Client: A proline sits in a loop of my target, ureidoglycolate lyase from Microvirga, between leucines and just ahead of a strand bearing an arginine. My 64-residue minibinder is modelled against that patch.

Target sequence: MQELKPKRLTPSAFSSFGQVLYFDPGRSRLVNDGRALRSDTDARFDSASDEGEPVLAVYRARGELLPLRLRTFERHPLSSQVFVSLSAERFLIVVAPDNEAFLPDLSRAEAFIGHRGEGINYARNLWHAPITSIDSDGDFLMFMWESGAAKDCILHHPDEPLLIRGLDLLSA

Starting binder: SLIDDIAKQLTDDEKKILISIVADIIDEVKEAYRNGDGDTGLTSEEMLEIIEFLDIILDALLKN

Modelled complex:
């Protein structure tokens, strides 16, 4: 059984999978007559379908305890996908590049821990696990384009589960 | 540690079996924790402690 040790979600570590969405004080400016600071993200929204419609949804994810046996990967060939934690204090992101058969390459899979107020924008067609709130239930904002076709979401169940290790490895 | 020392004495096949068993037990305790199953006689805190201990065993089996 292959294992992953999660690491902190950072823009540089996630850069080959998409973009991290966060407030960067070093890249912010005053707006609204000084009542707010605006920090632009690096998000690159991508839609490959002329018939896709933008969808904004709220996910209420049931909390999960680590260690976790991950059994499902999904991808969205027609759209990038945003998740932002609205209330999950910590959340798990698991991603994998393609292998030669265009399935998730579990040997190059990576796991990240994000925190409340952070999010990600998955690159189009990226293999990823379902969004996971750690310990307690959590709400996420989700944004993507959906065409209504079966190709909007492709599932894969690896022959062996991927083991995501416990958070004592992240107590730093 | 004693757990690390025991793991080092196991064959690869023995470790694969134990890894599967420990992971199955963790999943069962997680289900009981989520459902508030009083049949175990354990508090929620005790169930979390069991999961943490089983994760230590799992780590030793995986790294050795």
């Amino acid at each position: 059984m292959q294992e992953l040790k999660p690491k902190r979600l950072t823009p540089s570590a996630f850069s080959s999978f998409g973009q991290v969405l966060y407030f960067d004080p070093g890249r912010s400016r005053l707006v609204n007559d000084g009542r707010a600071l605006r920090s632009d993200t690096d998000a690159r929204f991508d839609s490959a379908s002329d018939e896709g419609e933008p969808v904004l949804a709220v996910y209420r994810a049931r909390g999960e305890l680590l260690p976790l046996r991950l059994r499902t990967f999904e991808r969205h060939p027609l759209s990038s996908q945003v998740f932002v934690s609205l209330s999950a204090e910590r959340f798990l992101i698991v991603v994998a590049p393609d292998n030669e058969a265009f399935l998730p390459d579990l040997s190059r899979a990576e796991a990240f821990i994000g925190h409340r107020g952070e999010g990600i924008n998955y690159a189009r067609n990226l293999w990823h696990a379902p969004i996971t709130s750690i310990d307690s239930d959590g709400d996420f904002l989700m944004f993507m384009w959906e065409s209504g076709a079966a190709k909007d979401c492709i599932l894969h169940h690896p022959d062996e589960p991927l083991l995501i290790r416990g958070l004592d490895l992240l107590s730093a | 540690s004693l757990i690390d020392d025991i793991a080092k004495q196991l064959t690869d096949d023995e470790k694969k079996i134990l890894i599967s068993i420990v992971a199955d037990i963790i999943d069962e305790v997680k289900e009981a924790y989520r459902n508030g199953d009083g049949d175990t006689g354990l508090t929620s805190e005790e169930m979390l402690e069991i999961i943490e201990f089983l994760d230590i065993i799992l780590d030793a089996l995986l790294k050795n």

Consultant: That is the target's P67. The binder faces the site with its second and third helices. All the structures and outcomes here are computed, not measured.

Client: Can you tell me whether K30V, in the binder's second helix, damages the interface?

Consultant: Yes, predicted binding suffers badly. K30 hydrogen-bonds to the backbone of the target's L65 and P67 and rests against L65. With valine, no reliable bound arrangement emerges, perhaps because its short side chain cannot donate hydrogen bonds. Lysine stays.

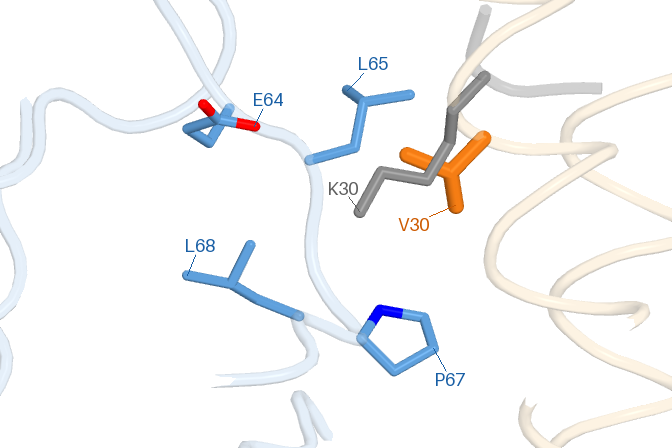
K30V beside the target's E64, L65, P67 and L68, with the old side chain gray, the new one orange and target residues blue. The close-ups each come from a single predicted structure, whose polar contacts are dashed; a bond that most other predictions lack is treated as absent in the text.

Client: How does A23L, on the same helix, fare against the starting design?

Consultant: It is predicted to fare better. Alanine touches only the target's R69, while leucine also reaches M1 and L163, plausibly burying more nonpolar surface. The binder's L58 shifts from the target's L163 to R165. A23L is carried forward.

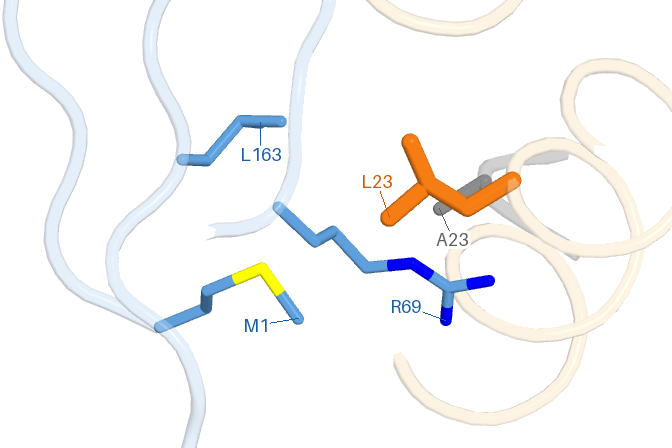
A23L with the target's M1, R69 and L163.

Client: Could K30R cost the binder some of its grip?

Consultant: Yes, the modelled grip loosens compared with the best design so far. Arginine keeps the backbone hydrogen bonds but leans on the target's L68 instead of L65, and nearby contacts rearrange. Positive charge alone seems insufficient, and the slimmer lysine may suit this loop better. The edit is dropped.

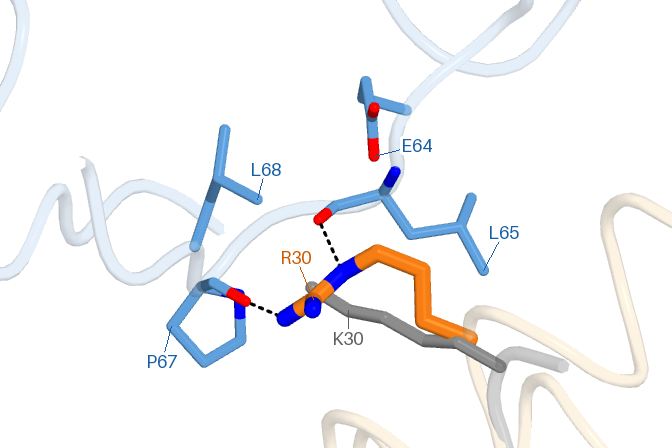
K30R with the target's E64, L65, P67 and L68.

Client: What happens to binding with R34F, further along the second helix?

Consultant: Predicted binding improves. The arginine forms a salt bridge with the target's E64 but also lies near its R62, a like charge. Phenylalanine settles against the target's G63, E64, L65 and D135, while the binder's K30 pairs with E64 and its E31 with R62. Both the broad ring and relief from repulsion may help. R34F is kept.

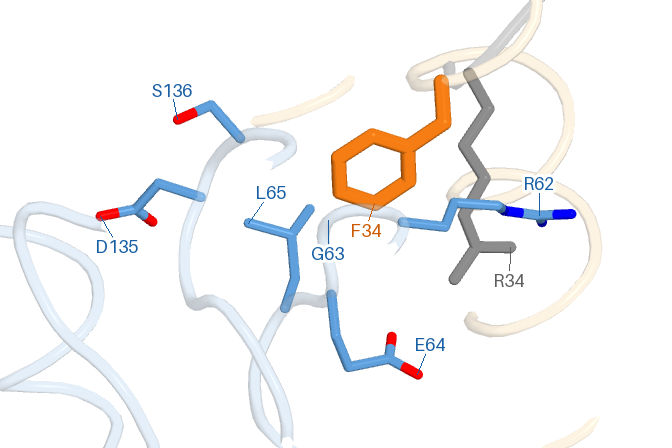
R34F with the target's R62, G63, E64, L65 and D135.

Client: Would L23N harm the interface?

Consultant: Yes, the predicted harm is severe. Leucine nestles among the target's M1, R69 and L163, whereas the asparagine variant finds no dependable placement. A polar amide probably gives up water there without enough in return. Leucine remains.

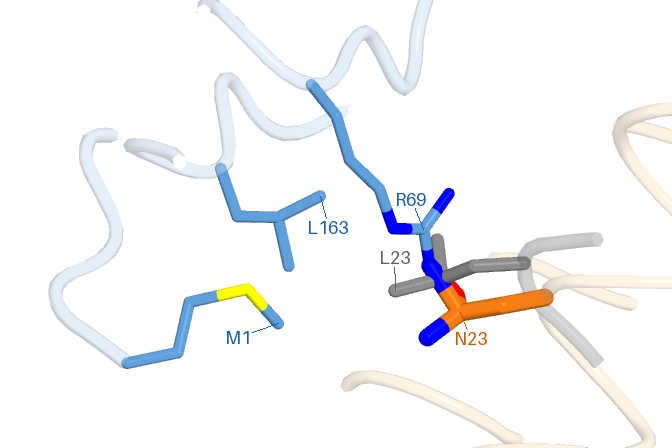
L23N with the target's M1, R69 and L163.

Client: How does a step combining S20D in the second helix and L62F in the third compare with the best design so far?

Consultant: It fares better in the prediction. The binder's position 20 only grazes the target, at R69 before and at M1 and R69 after. Position 62 keeps touching the target's E3 and trades R165 for L163, a natural partner for a ring. The binder's D55 gains a backbone hydrogen bond to the target's R165, while its E31 loses the salt bridge. Both edits are kept, and neither can be credited alone.

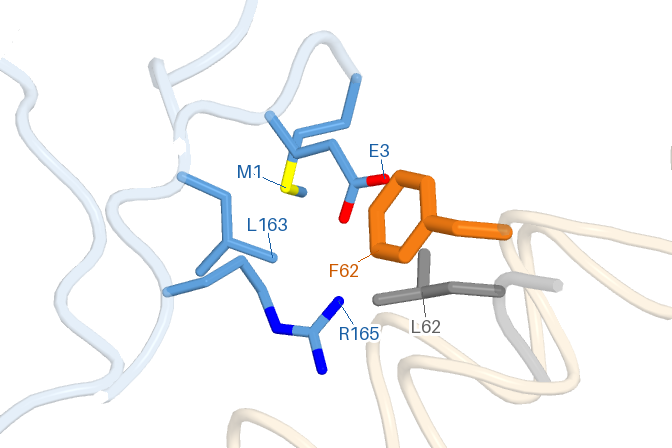
L62F with the target's M1, E3, L163 and R165.

Client: Could D37G, in a binder loop, weaken the grip?

Consultant: No, the computed grip stays about as before. Neither aspartate nor glycine makes lasting contact with the target, which probably explains the indifference. The design keeps D37.

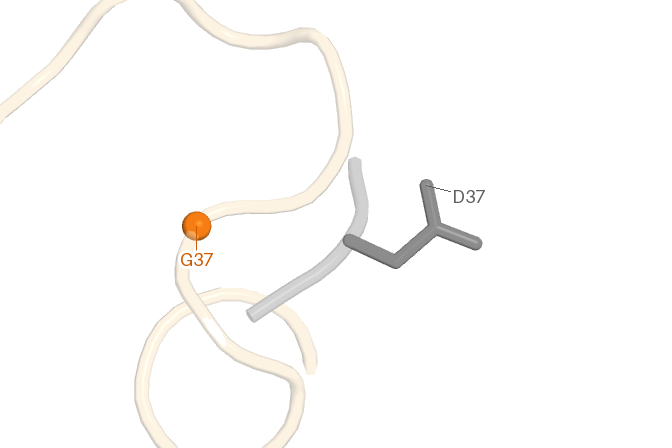
D37G, with the old binder laid onto the new pose and no target residue near enough to draw.

Client: What happens when the binder carries D27W and L48F together?

Consultant: Predicted binding deteriorates sharply, leaving no trustworthy model of the complex. D27, in the second helix, forms a salt bridge with the target's R69, and L48, in the third, lies against its L65. Losing the charge pair could be responsible, as could crowding by either ring, but this step cannot separate them. Both are discarded.

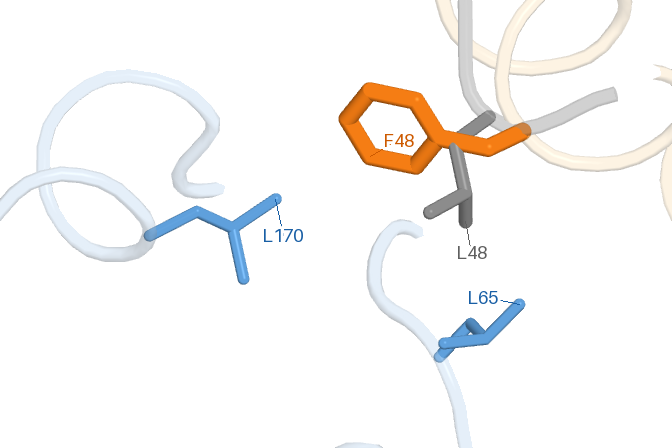
L48F with the target's L65 and L170.

Client: Does F34V damage the interface?

Consultant: Yes, binding is expected to suffer. Phenylalanine covers the target's G63, E64 and L65, but valine makes no steady contact, and the binder's K30 loses its salt bridge to E64. Being nonpolar is apparently not enough without the reach. F34 stays.

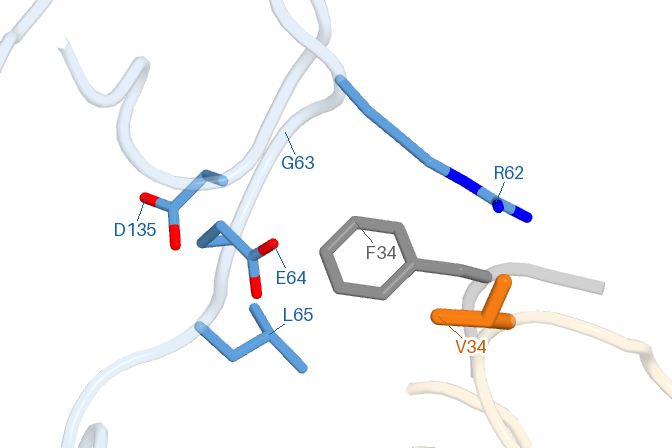
F34V with the target's R62, G63, E64, L65 and D135.

Client: How does K30Y with D55L fare against the best design so far?

Consultant: Far worse by prediction, with no convincing bound arrangement. The edits remove the lysine that holds the target's loop backbone and E64, and the third-helix aspartate that touches its P67 and binds R165 by a salt bridge and a backbone hydrogen bond. Either loss might matter, and neither edit is kept.

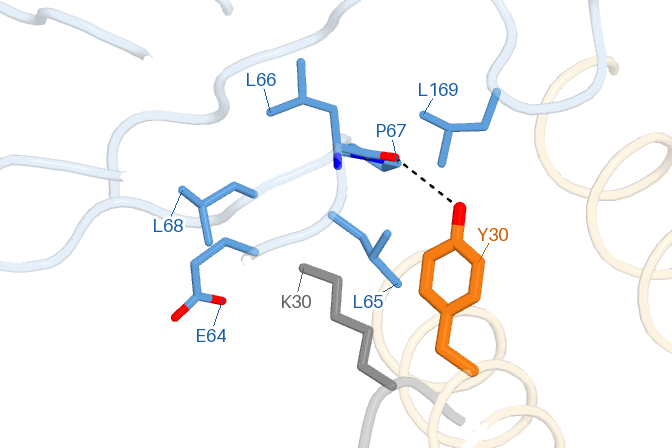
K30Y with the target's E64, L65, L66, P67 and L68.

Client: Could D59E, in the third helix, cost some grip?

Consultant: No, the modelled grip tightens. Aspartate pairs with the target's R165, while glutamate keeps that salt bridge and adds one to K5. The extra methylene seems to bring both positive groups within range. The binder's D55 also gains a hydrogen bond to the backbone of the target's G166. D59E joins the design.

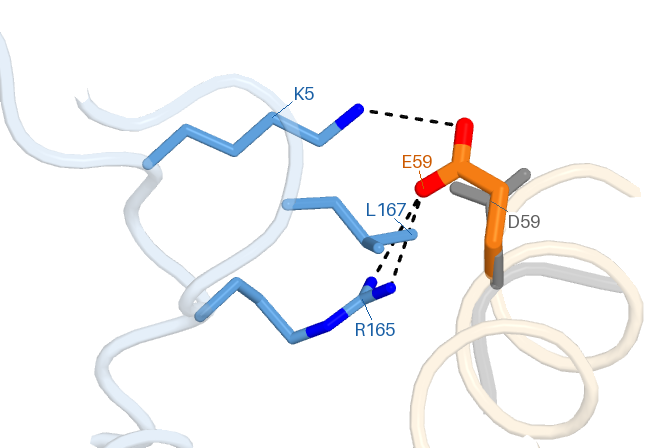
D59E with the target's K5, R165 and L167.

Client: What does L23Q do to binding?

Consultant: Predicted binding falls steeply. Glutamine still touches the target's R69 and L163, and even hydrogen-bonds to R69, but it loses M1, which the binder's F62 now meets. As with asparagine, a polar group seems a poor exchange for leucine's hydrocarbon. The edit is set aside.

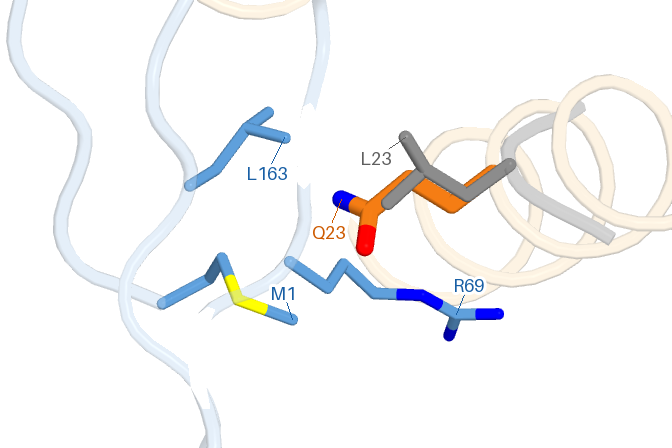
L23Q with the target's M1, R69 and L163.

Client: Would K30Y by itself damage the interface?

Consultant: Yes, predicted binding suffers heavily, again without a reliable placement. Tyrosine therefore does great harm even without D55L, whose own effect remains unknown. Its rigid ring presumably cannot reproduce the way lysine reaches the backbone of the target's L65 and P67. K30 is retained.

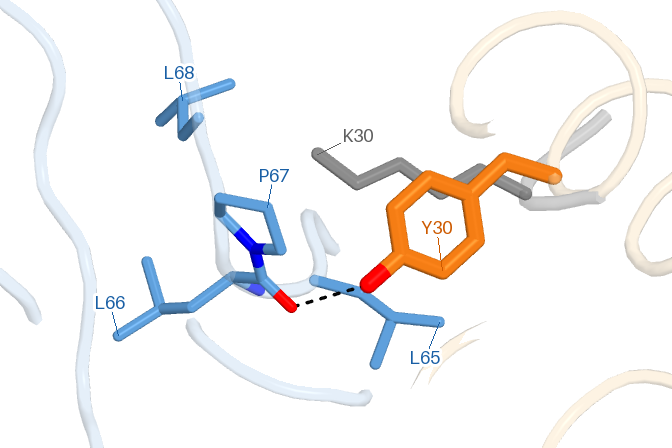
K30Y with the target's L65, L66, P67 and L68.

Client: How does L48I compare with the best design so far?

Consultant: It is predicted to fare about equally. Both side chains rest against the target's L65, so this contact appears to tolerate different branching at the same size. The design keeps leucine.

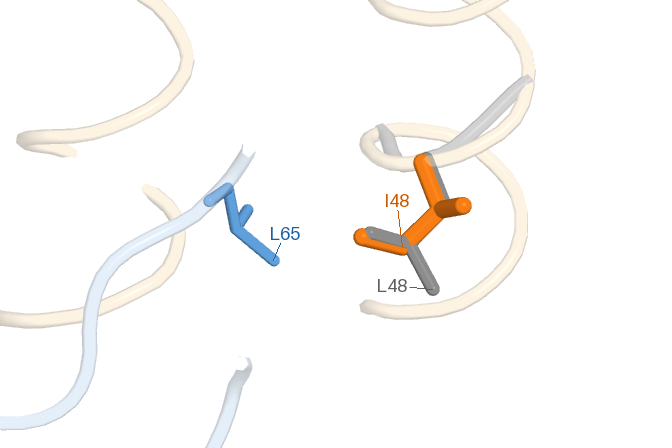
L48I with the target's L65.

Client: Could Y33F, in the second helix, loosen the grip?

Consultant: Yes, the computed grip loosens. Both rings lie against the target's L65, and the contacts do not explain why removing the hydroxyl matters. Tyrosine stays.

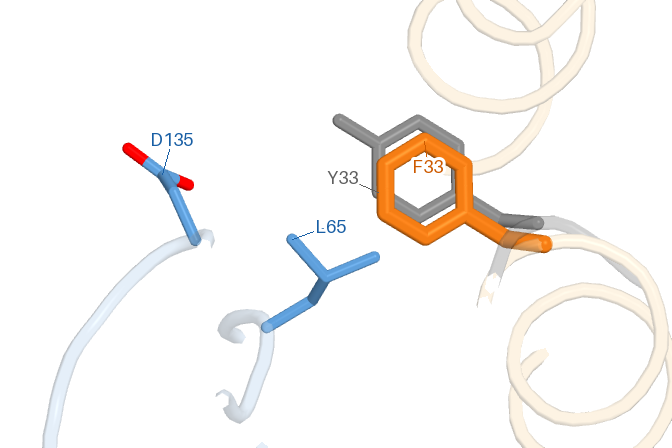
Y33F with the target's L65 and D135.

Client: What happens to binding with F62R?

Consultant: It deteriorates in the prediction. Like phenylalanine, arginine touches the target's E3 and L163, and it adds a salt bridge to E3 and a hydrogen bond to the M1 backbone. However, it brings positive charge near the target's R165, while the binder's E59 loses K5 and its D55 loses G166. Those costs seem to outweigh the gains, so F62 remains.

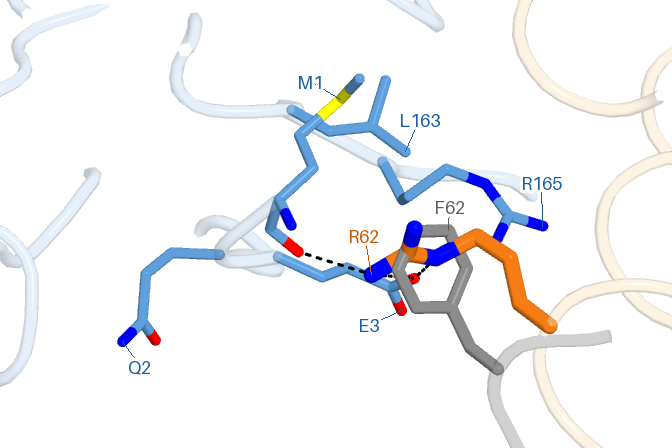
F62R with the target's M1, E3, L163 and R165.

Client: Which design comes out best overall?

Consultant: The one carrying S20D, A23L, R34F, D59E and L62F. Its predicted binding is far better than the starting design's, and its interface is modelled with confidence.

Final binder: SLIDDIAKQLTDDEKKILIDIVLDIIDEVKEAYFNGDGDTGLTSEEMLEIIEFLDIILEALFKN

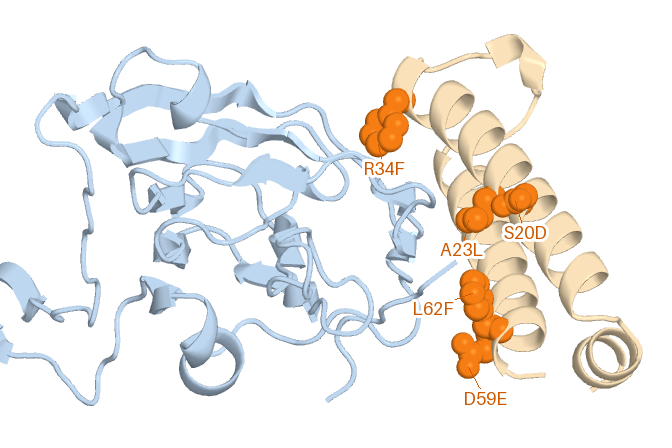
The whole final complex, with the target pale blue, the binder pale orange and side chains that differ from the start as orange spheres.

Client: So what does this target want from a binder?

Consultant: Along the target's loop, the predictions favor lysine at binder position 30, bonding to the backbone of L65 and P67. They favor phenylalanine at 34 and tyrosine at 33, with leucine or isoleucine at 48, all gathered around the target's L65. The binder's I26 and L58 rest on P67, though neither is varied here.

By the target's M1, R69 and L163, they favor leucine at binder position 23. Phenylalanine at 62 also meets L163, although its gain comes jointly with S20D. Acids answer the target's positive charges: the binder's D24 and D27 pair with R69, D55 with R165, and E59 with K5 and R165. Of these, only the longer glutamate at 59 is supported by an edit made alone.

On the binder, the predictions argue against valine, tyrosine or arginine at 30, polar amides at 23, a short side chain at 34, removing the hydroxyl at 33, and combining D27W with L48F. They also disfavor arginine at 34 or 62, where it lies close to an arginine of the target.